# Reading a nanobody interface on a GYD domain protein, one change at a time

The target is a protein of the GYD domain superfamily from the TACK group, and the sequence shown may be just one domain of it. Every structure and every binding outcome described here is computed; none has been measured.

Target sequence: MYFVTLVKFRKKPSKEDFEEFDKLEKEFSKKGLKILQDLYTLGRYDNVMVIEAPDEKTVMSFLLRQSHVVATETLTAIPKEEARRLT

Starting nanobody sequence: QVQLVESGGGLVRPGGSLRLSCAASGSKFYRYDLGWYRQAPGKQRELVARIRTSGSTNYADSVKGRFTISRDNAKNAVYLQMNSLKPEDTAVYYCNADLSRLVREEYWGQGTQVTVSS

This is the structural model for those sequences.
């Protein structure tokens, strides 16, 4: 399944916060979570991720582990070709 | 970028064994599903074995029970243990690292020759 996560920082992330994000990514990769795109953005949001994962609970668990640093909005998504087949 | 280098190919008699290794350069090897593919002359490249980031595996029917794929994320390596080799296993074997079809981020090694003959 694919997800788009819109991120706002609650605080300026420290070096230690980035190291913890890397550790969590490594941990959740064993559960099938893959970060396909990871972009820092200008404007309303600070970061946007495209995530592939088995289910929404895996994504939620990943994001909840970071909730003291980030506030998130997560969209479920499908590729364009899959969307075309929905009529 | 990820660069993949295969090793361990060679000439072996039927019934013999080989262990292929693929070393990756670059970071975050744990992000990728890894695989071994092979291509014999005049044939299409085919999947031999795959190991996902979760550790789950998949094998071509022709190699089940004879070949074992494994990964070592600490060493940035993937392996193929090939036992009970047959002449039909003769091919160039390619290492593959695949993030996702969605973003089409995939890397291939240059290949290593495996020849099984008397």
């Amino acid at each position: 399944m694919y997800f788009v996560t819109l991120v706002k920082f609650r605080k300026k992330p420290s070096k230690e916060d980035f190291e913890e994000f890397d550790k969590l990514e490594k941990e959740f990769s064993k559960k099938g979570l893959k970060i396909l795109q990871d972009l820092y953005t200008l404007g309303r949001y600070d970061n946007v991720m495209v995530i592939e994962a088995p289910d929404e609970k895996t994504v939620m668990s990943f994001l909840l582990r970071q909730s003291h640093v980030v506030a998130t909005e997560t969209l479920t998504a499908i590729p364009k070709e899959e969307a075309r087949r929905l009529t | 970028q990820v660069q993949l280098v295969e090793s361990g190919g060679g000439l072996v008699r039927p019934g013999g064994s080989l262990r292929l290794s693929c070393a990756a350069s670059g970071s975050k090897f744990y992000r990728y599903d890894l695989g071994w593919y092979r291509q014999a002359p005049g044939k299409q490249r085919e999947l031999v074995a795959r190991i996902r980031t979760s550790g789950s595996t998949n094998y071509a029917d022709s190699v089940k029970g004879r070949f074992t794929i494994s990964r070592d994320n600490a060493k940035n390596a993937v392996y193929l243990q090939m036992n009970s080799l047959k002449p039909e296993d003769t091919a160039v074997y390619y290492c593959n690292a695949d993030l996702s079809r969605l973003v089409r981020e995939e890397y291939w090694g240059q290949g290593t020759q495996v020849t099984v003959s008397s």

## CDR2 and CDR3 over the target's helix and strands

The starting nanobody is the first reference, and residues are numbered sequentially along each chain. The first mutant carries two neighbouring changes in CDR2, T53Y and S54D. Its predicted affinity shows a large decline from the reference, which stays in place. In the reference, the T53 side chain hydrogen-bonds to the backbone of the target's S29, near the end of a helix, while S54 only grazes S29 and K30. In the mutant, neither new side chain settles into a reliable position. Tyrosine is much bulkier than threonine and may crowd this spot, but the two changes came together and their effects can't be separated.

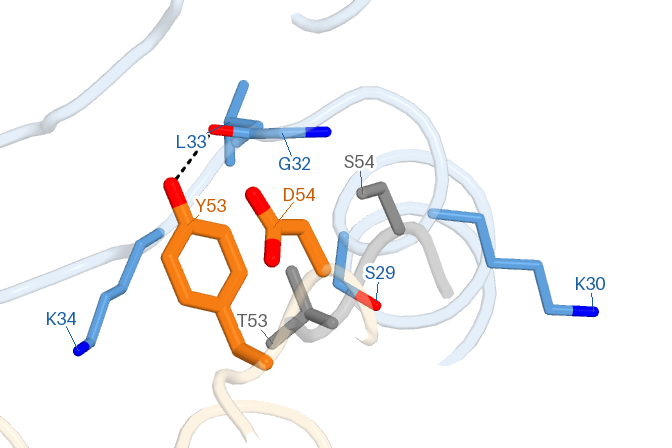
Close-up of T53Y and S54D near target residues S29, K30, G32, L33 and K34, with the old side chains in gray, the new ones in orange and the target's residues in blue. Only one of the repeated predictions is pictured each time, with dashes for its possible hydrogen bonds; some don't hold up in repeat predictions, and the text doesn't count them.

The next mutant changes two CDR3 positions, S100W and V103T. Following these changes, the complex with the target is predicted to be much less stable, and the reference is kept. S100 starts out resting against the target's L36 and hydrogen-bonding to E52, both on strands; V103 makes only light contact with L36 and Q37. The model finds no dependable placement for either replacement. Tryptophan is far larger than serine, so a lack of room at 100 is a reasonable guess, though V103T may contribute.

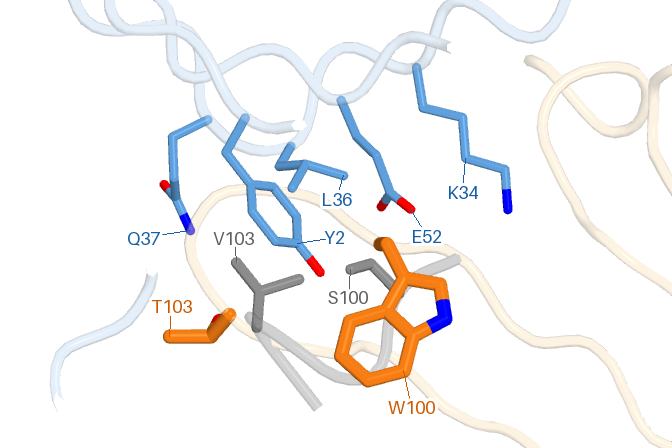
Close-up of S100W and V103T, laid onto the earlier design's pose, near target residues Y2, K34, L36, Q37 and E52.

The next mutant pairs a CDR1 change, R31Q, with a CDR3 change, L102I. The computed binding verdict is that it worsens, and by a wide margin, so the reference stands. R31 begins in a salt bridge with the target's E25, and L102 sits in a greasy patch formed by the target's Y2, L36 and P79. Both contacts lack a trustworthy counterpart in the mutant. Glutamine has no charge to offer E25, which may explain part of the loss. Isoleucine is as greasy as leucine but differently shaped, and this pairing can't say how much that matters.

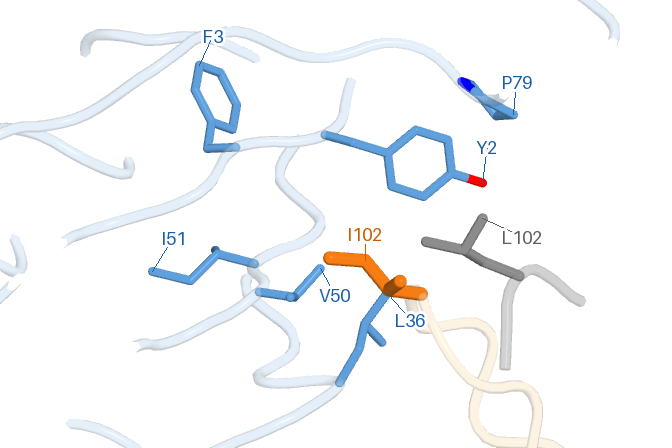
Close-up of L102I, laid onto the earlier design's pose, near target residues Y2, F3, L36, V50, I51 and P79.

Back in CDR2, the next mutant makes a single change, S54N. Its predicted affinity shows no real departure from the reference, so the change isn't carried forward. S54 sits at the rim of the interface, lightly touching the target's S29 and K30. Asparagine keeps those light touches and adds another to G32. Both side chains are small and polar, and a position that contributes so little probably has little to lose or gain from the swap.

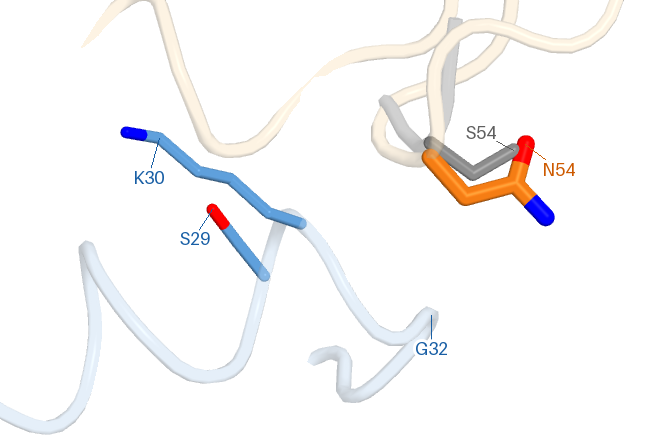
Close-up of S54N near target residues S29, K30 and G32.

## CDR1 beside the helix, and the edge of CDR3

The next mutant changes Y30 in CDR1 to arginine, Y30R. Following this change, the complex is predicted to be much less stable, and the reference is unchanged. Y30 lies against the target's E25 and K26 on the helix. Arginine can't be placed there with any confidence. It could in principle attract E25, but it would also bring positive charge toward K26, and it gives up the flat aromatic ring. The inference is that the ring matters more here than a possible charge pairing.

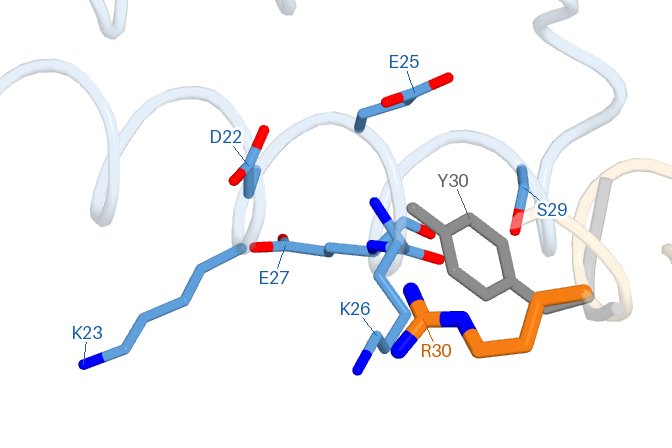
Close-up of Y30R, laid onto the earlier design's pose, near target residues D22, K23, E25, K26, E27 and S29.

The next mutant returns to CDR3 with V103L alone. The predicted binding verdict is worsened, clearly though less severely than for the mutants with large losses, and the reference remains. V103 touches the target's L36 and Q37 only lightly, and leucine in its place has no position the model can vouch for. Since both residues are greasy, the likelier problem is leucine's extra size.

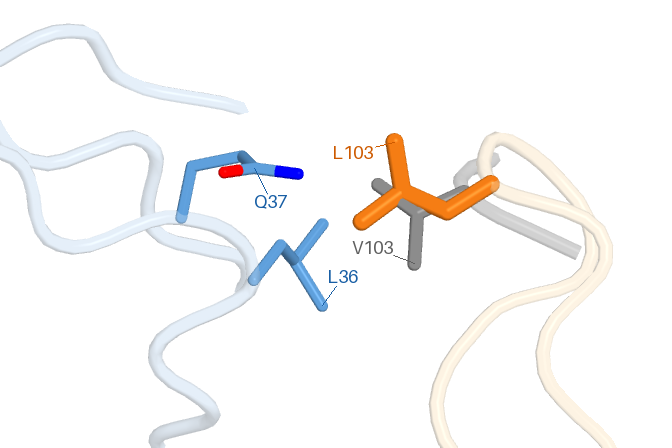
Close-up of V103L near target residues L36 and Q37.

The next mutant makes a conservative-looking change in CDR1, D33E. Its predicted affinity shows a large decline from the reference, which is retained. D33 forms a salt bridge with the target's K34, on a strand. Glutamate carries the same negative charge, yet its contact with K34 can't be modelled reliably. As the side chains differ only in length, the longer reach of glutamate presumably suits this spot poorly. Charge alone doesn't make a good salt bridge.

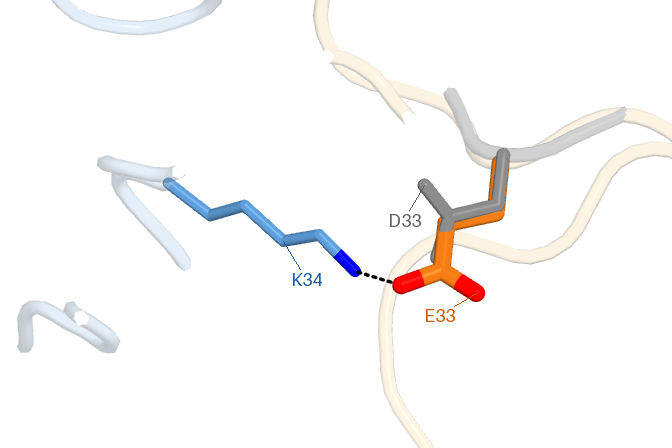
Close-up of D33E near target residue K34.

The next mutant revisits position 30 in CDR1 with Y30W. Following this change, the complex with the target is predicted to be more stable, and Y30W is carried forward into a new reference. Tyrosine covered E25 and K26 on the target's helix; tryptophan covers both and also reaches S29. Its larger aromatic surface is the likely advantage, which agrees with the loss seen when arginine removed the ring altogether.

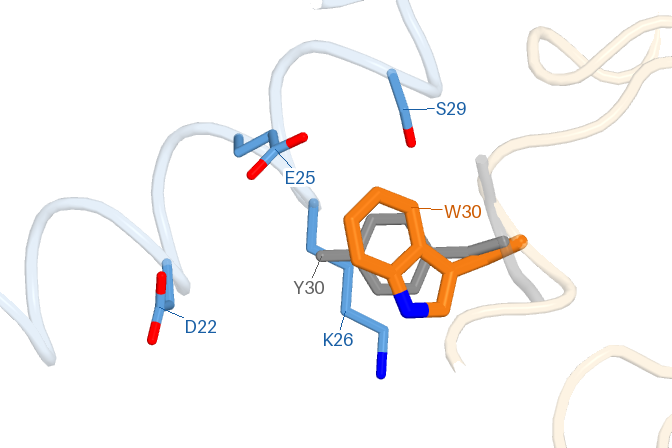
Close-up of Y30W near target residues D22, E25, K26 and S29.

## CDR3 across the strands, with CDR1 alongside

The next mutant, built on the W30 reference, changes R101 in CDR3 to lysine, R101K. The predicted binding verdict is steady, and the reference keeps its arginine. R101 has no lasting contact with the target, and neither does K101. One positively charged side chain replaces another where nothing is being held, so the flat result is unsurprising.

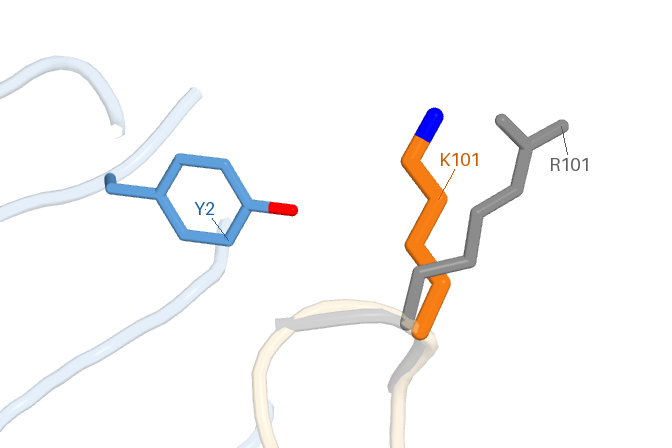
Close-up of R101K near target residue Y2.

The next mutant trims the neighbouring CDR3 residue, S100G. Its predicted affinity shows a large decline from the reference, which stays as it was. S100 is small, but it both rests on the target's L36 and hydrogen-bonds to E52. Glycine has no side chain with which to replace the serine hydroxyl, and the model has no settled view of what it does at the interface. Losing that polar group is the simplest explanation for the drop.

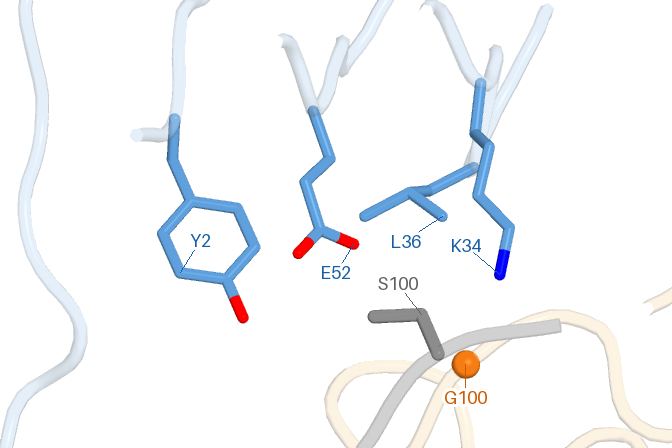
Close-up of S100G near target residues Y2, K34, L36 and E52.

The next mutant keeps that CDR3 change and adds one in CDR1: W30Y, S100G. Following both, the complex is predicted to be much less stable than the reference, which is not replaced. W30Y would give up the reach to the target's S29, and S100G removes the side chain facing L36 and E52. Neither residue's contacts are modelled with confidence. S100G alone already brought a large loss, so it may account for most of this one; how much W30Y adds is unclear.

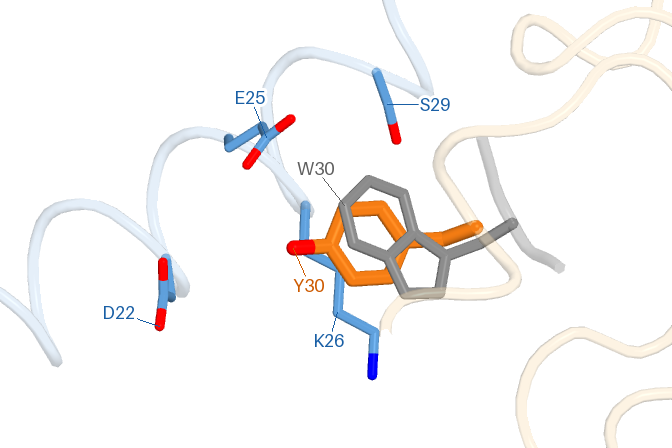
Close-up of W30Y near target residues D22, E25, K26 and S29.

## CDR2 at the end of the helix, with CDR1 and CDR3

The next mutant repeats an earlier CDR2 change, S54N, now beside W30. The predicted binding verdict is again steady, and S54 stays in the reference. Serine here grazes the target's S29, K30 and G32, and asparagine grazes the same three. With the contacts unchanged, there is little reason to expect a shift. Position 54 appears tolerant of a small polar swap with either aromatic residue at 30.

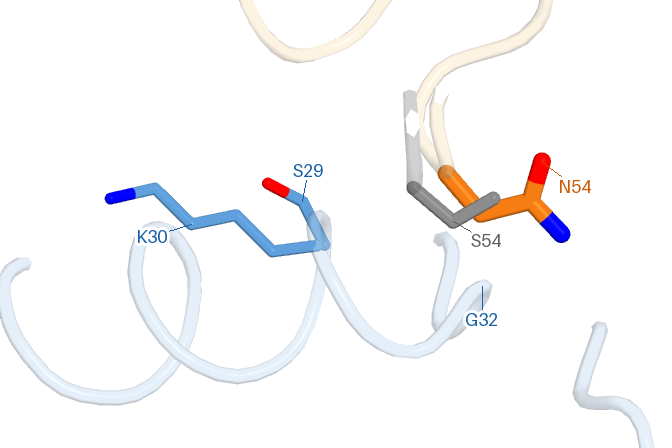
Close-up of S54N, in the design with W30, near target residues S29, K30 and G32.

The next mutant combines D33E in CDR1 with L102V in CDR3. Its predicted affinity shows a large decline from the reference, and neither change is kept. D33 holds the target's K34 through a salt bridge, and L102 fills the patch of Y2, L36 and P79; both contacts become uncertain. D33E alone was already very costly, which could explain this result by itself. Valine is smaller than leucine and may fill the patch less well, but this mutant can't show that.

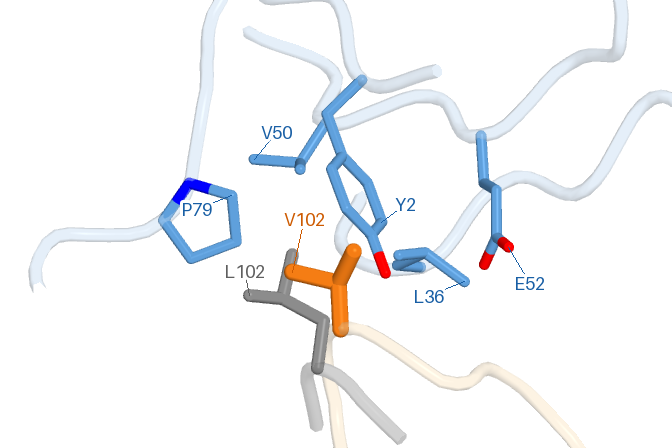
Close-up of L102V, laid onto the earlier design's pose, near target residues Y2, L36, V50, E52 and P79.

The next mutant changes two CDR3 positions, S100R and L102M. Following these changes, the complex is predicted to be much less stable, and the reference holds. Arginine at 100 might be expected to pair with the target's negatively charged E52, yet no dependable contact is modelled, nor is one for methionine at 102. Arginine is much larger than serine, so bulk may outweigh any attraction between charges. The share owed to L102M is unknown.

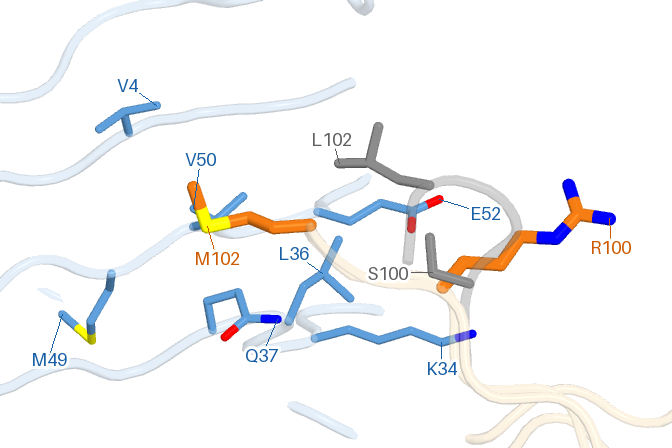
Close-up of S100R and L102M, laid onto the earlier design's pose, near target residues V4, K34, L36, Q37, M49, V50 and E52.

The next mutant joins T53N in CDR2 with R101E in CDR3. The predicted binding verdict is improved, and both changes pass into the new reference. T53 made one hydrogen bond to the backbone of the target's S29 and rested on that residue. The N53 side chain hydrogen-bonds to the backbones of S29 and L33 and to the side chain of S29, while lying against G32 and K34. Asparagine's polar amide plausibly suits this cluster. E101, like R101, holds nothing steadily. Elsewhere, the binder's K28 gains a salt bridge with E25, and the backbone of W30 a hydrogen bond to S29. The pair shares the credit for now.

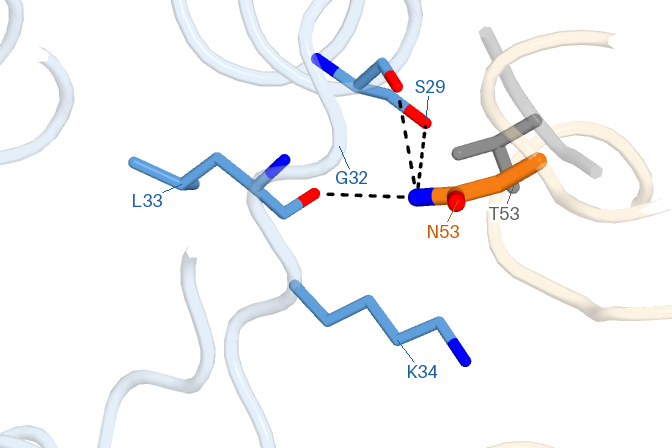
Close-up of T53N near target residues S29, G32, L33 and K34.

The next mutant changes that asparagine again, along with a CDR3 serine: N53K, S100D. Its predicted affinity shows a large decline from the reference, which keeps N53 and S100. The hydrogen bonds of N53 around S29 and L33, and those of S100 with E52, have no reliable replacement. Charge offers a likely reason at both sites: lysine would sit near the target's K34, and aspartate would face the like-charged E52. The two effects can't be told apart.

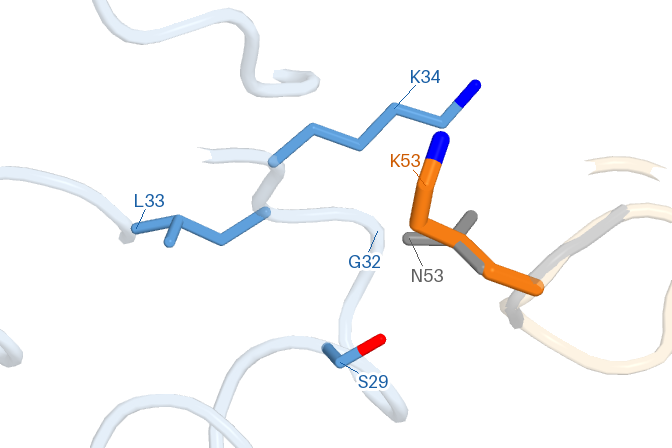
Close-up of N53K, laid onto the earlier design's pose, near target residues S29, G32, L33 and K34.

## CDR1 and CDR2 around S29 and K34

The next mutant makes one change in CDR1, R31T. Following it, the complex with the target is predicted to be more stable, and R31T joins the reference. In this reference, R31 no longer pairs with E25, which K28 now engages; instead its side chain hydrogen-bonds to the backbone of the target's I35. Threonine gives that up for light touches on S29 and K34. The contacts alone don't explain a gain, though removing a bulky positive charge near K34 may help.

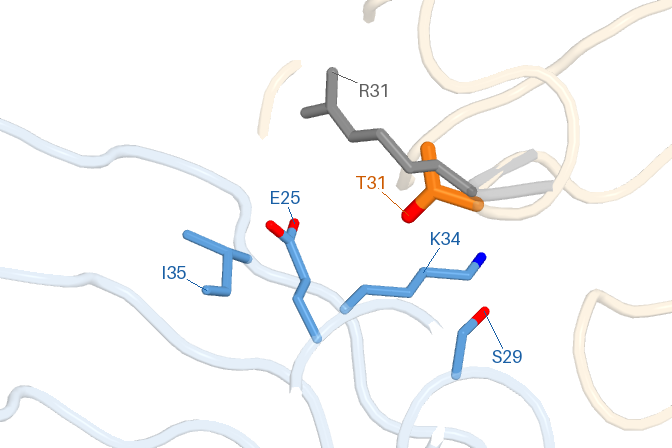
Close-up of R31T near target residues E25, S29, K34 and I35.

The next mutant changes a single CDR2 residue, N53T. The predicted binding verdict is worsened, by a large margin, so N53 stays. Threonine keeps the hydrogen bond to the backbone of the target's S29 but loses the bonds to L33 and to the S29 side chain, as well as the contact with G32 and K34. The hydrogen bond from the backbone of W30 to S29 disappears too. Threonine's smaller polar group probably can't serve as many partners. Because N53 is tested alone here, its value in this design no longer rests on the pairing with R101E.

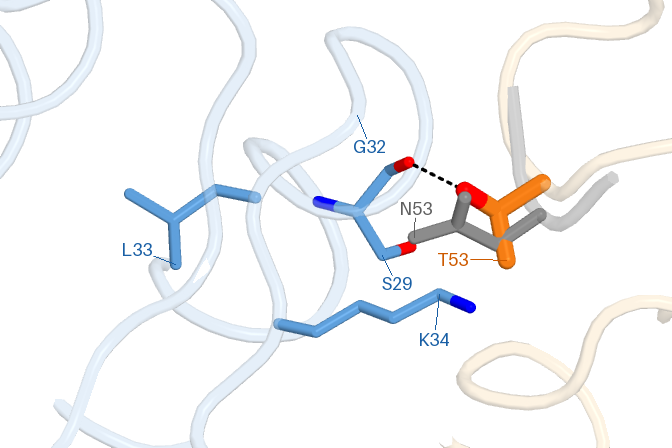
Close-up of N53T near target residues S29, G32, L33 and K34.

The best design overall is therefore the reference carrying Y30W, R31T, T53N and R101E, and it is predicted to bind far better than the starting nanobody.

Final nanobody sequence: QVQLVESGGGLVRPGGSLRLSCAASGSKFWTYDLGWYRQAPGKQRELVARIRNSGSTNYADSVKGRFTISRDNAKNAVYLQMNSLKPEDTAVYYCNADLSELVREEYWGQGTQVTVSS

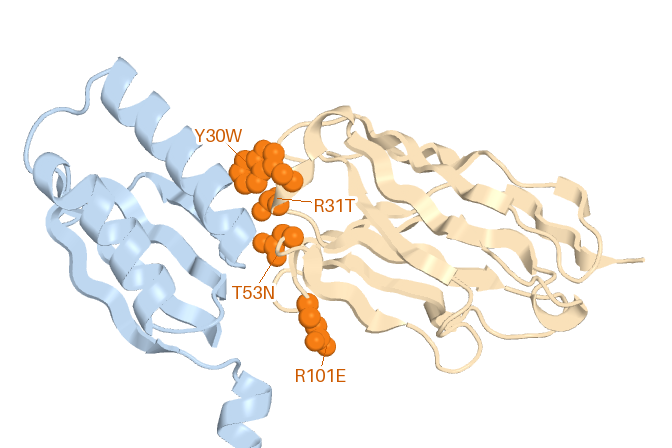
The whole final complex, with the target in pale blue, the binder in pale orange and the side chains that differ from the start shown as orange spheres.

## What this target wants from a binder

The predictions favor a broad aromatic side chain at position 30, lying along E25, K26 and S29 of the target's helix. Tryptophan does better than tyrosine, and arginine does badly. Close by, they favor a short acid at 33 to hold K34; glutamate, one step longer, is costly. K28 supplies a salt bridge to E25, though it was never varied.

At 53 they favor asparagine, whose side chain can satisfy several polar partners around S29 and L33. Threonine falls well short in the same design, while tyrosine and lysine appear only in losing pairs.

In CDR3, position 100 seems to need a small side chain with a hydroxyl, close to L36 and E52. Glycine alone is very costly, and tryptophan, arginine and aspartate all sit in mutants with large losses. Leucine at 102 fills the patch of Y2, L36 and P79. Isoleucine, valine and methionine each appear only beside another change, so keeping leucine is prudent rather than proven. Valine at 103 is favored over leucine, and L99, never varied, adds contact with K34 and L36.

Other positions are more forgiving. Serine and asparagine are interchangeable at 54, and arginine and lysine at 101, where the separate effect of glutamate is unknown. Threonine is favored over arginine at 31 once K28 engages E25, for reasons the contacts leave open. Overall, the predictions advise against adding bulk or length where a small side chain already fits, and against trusting a matching charge to make up for a poor fit.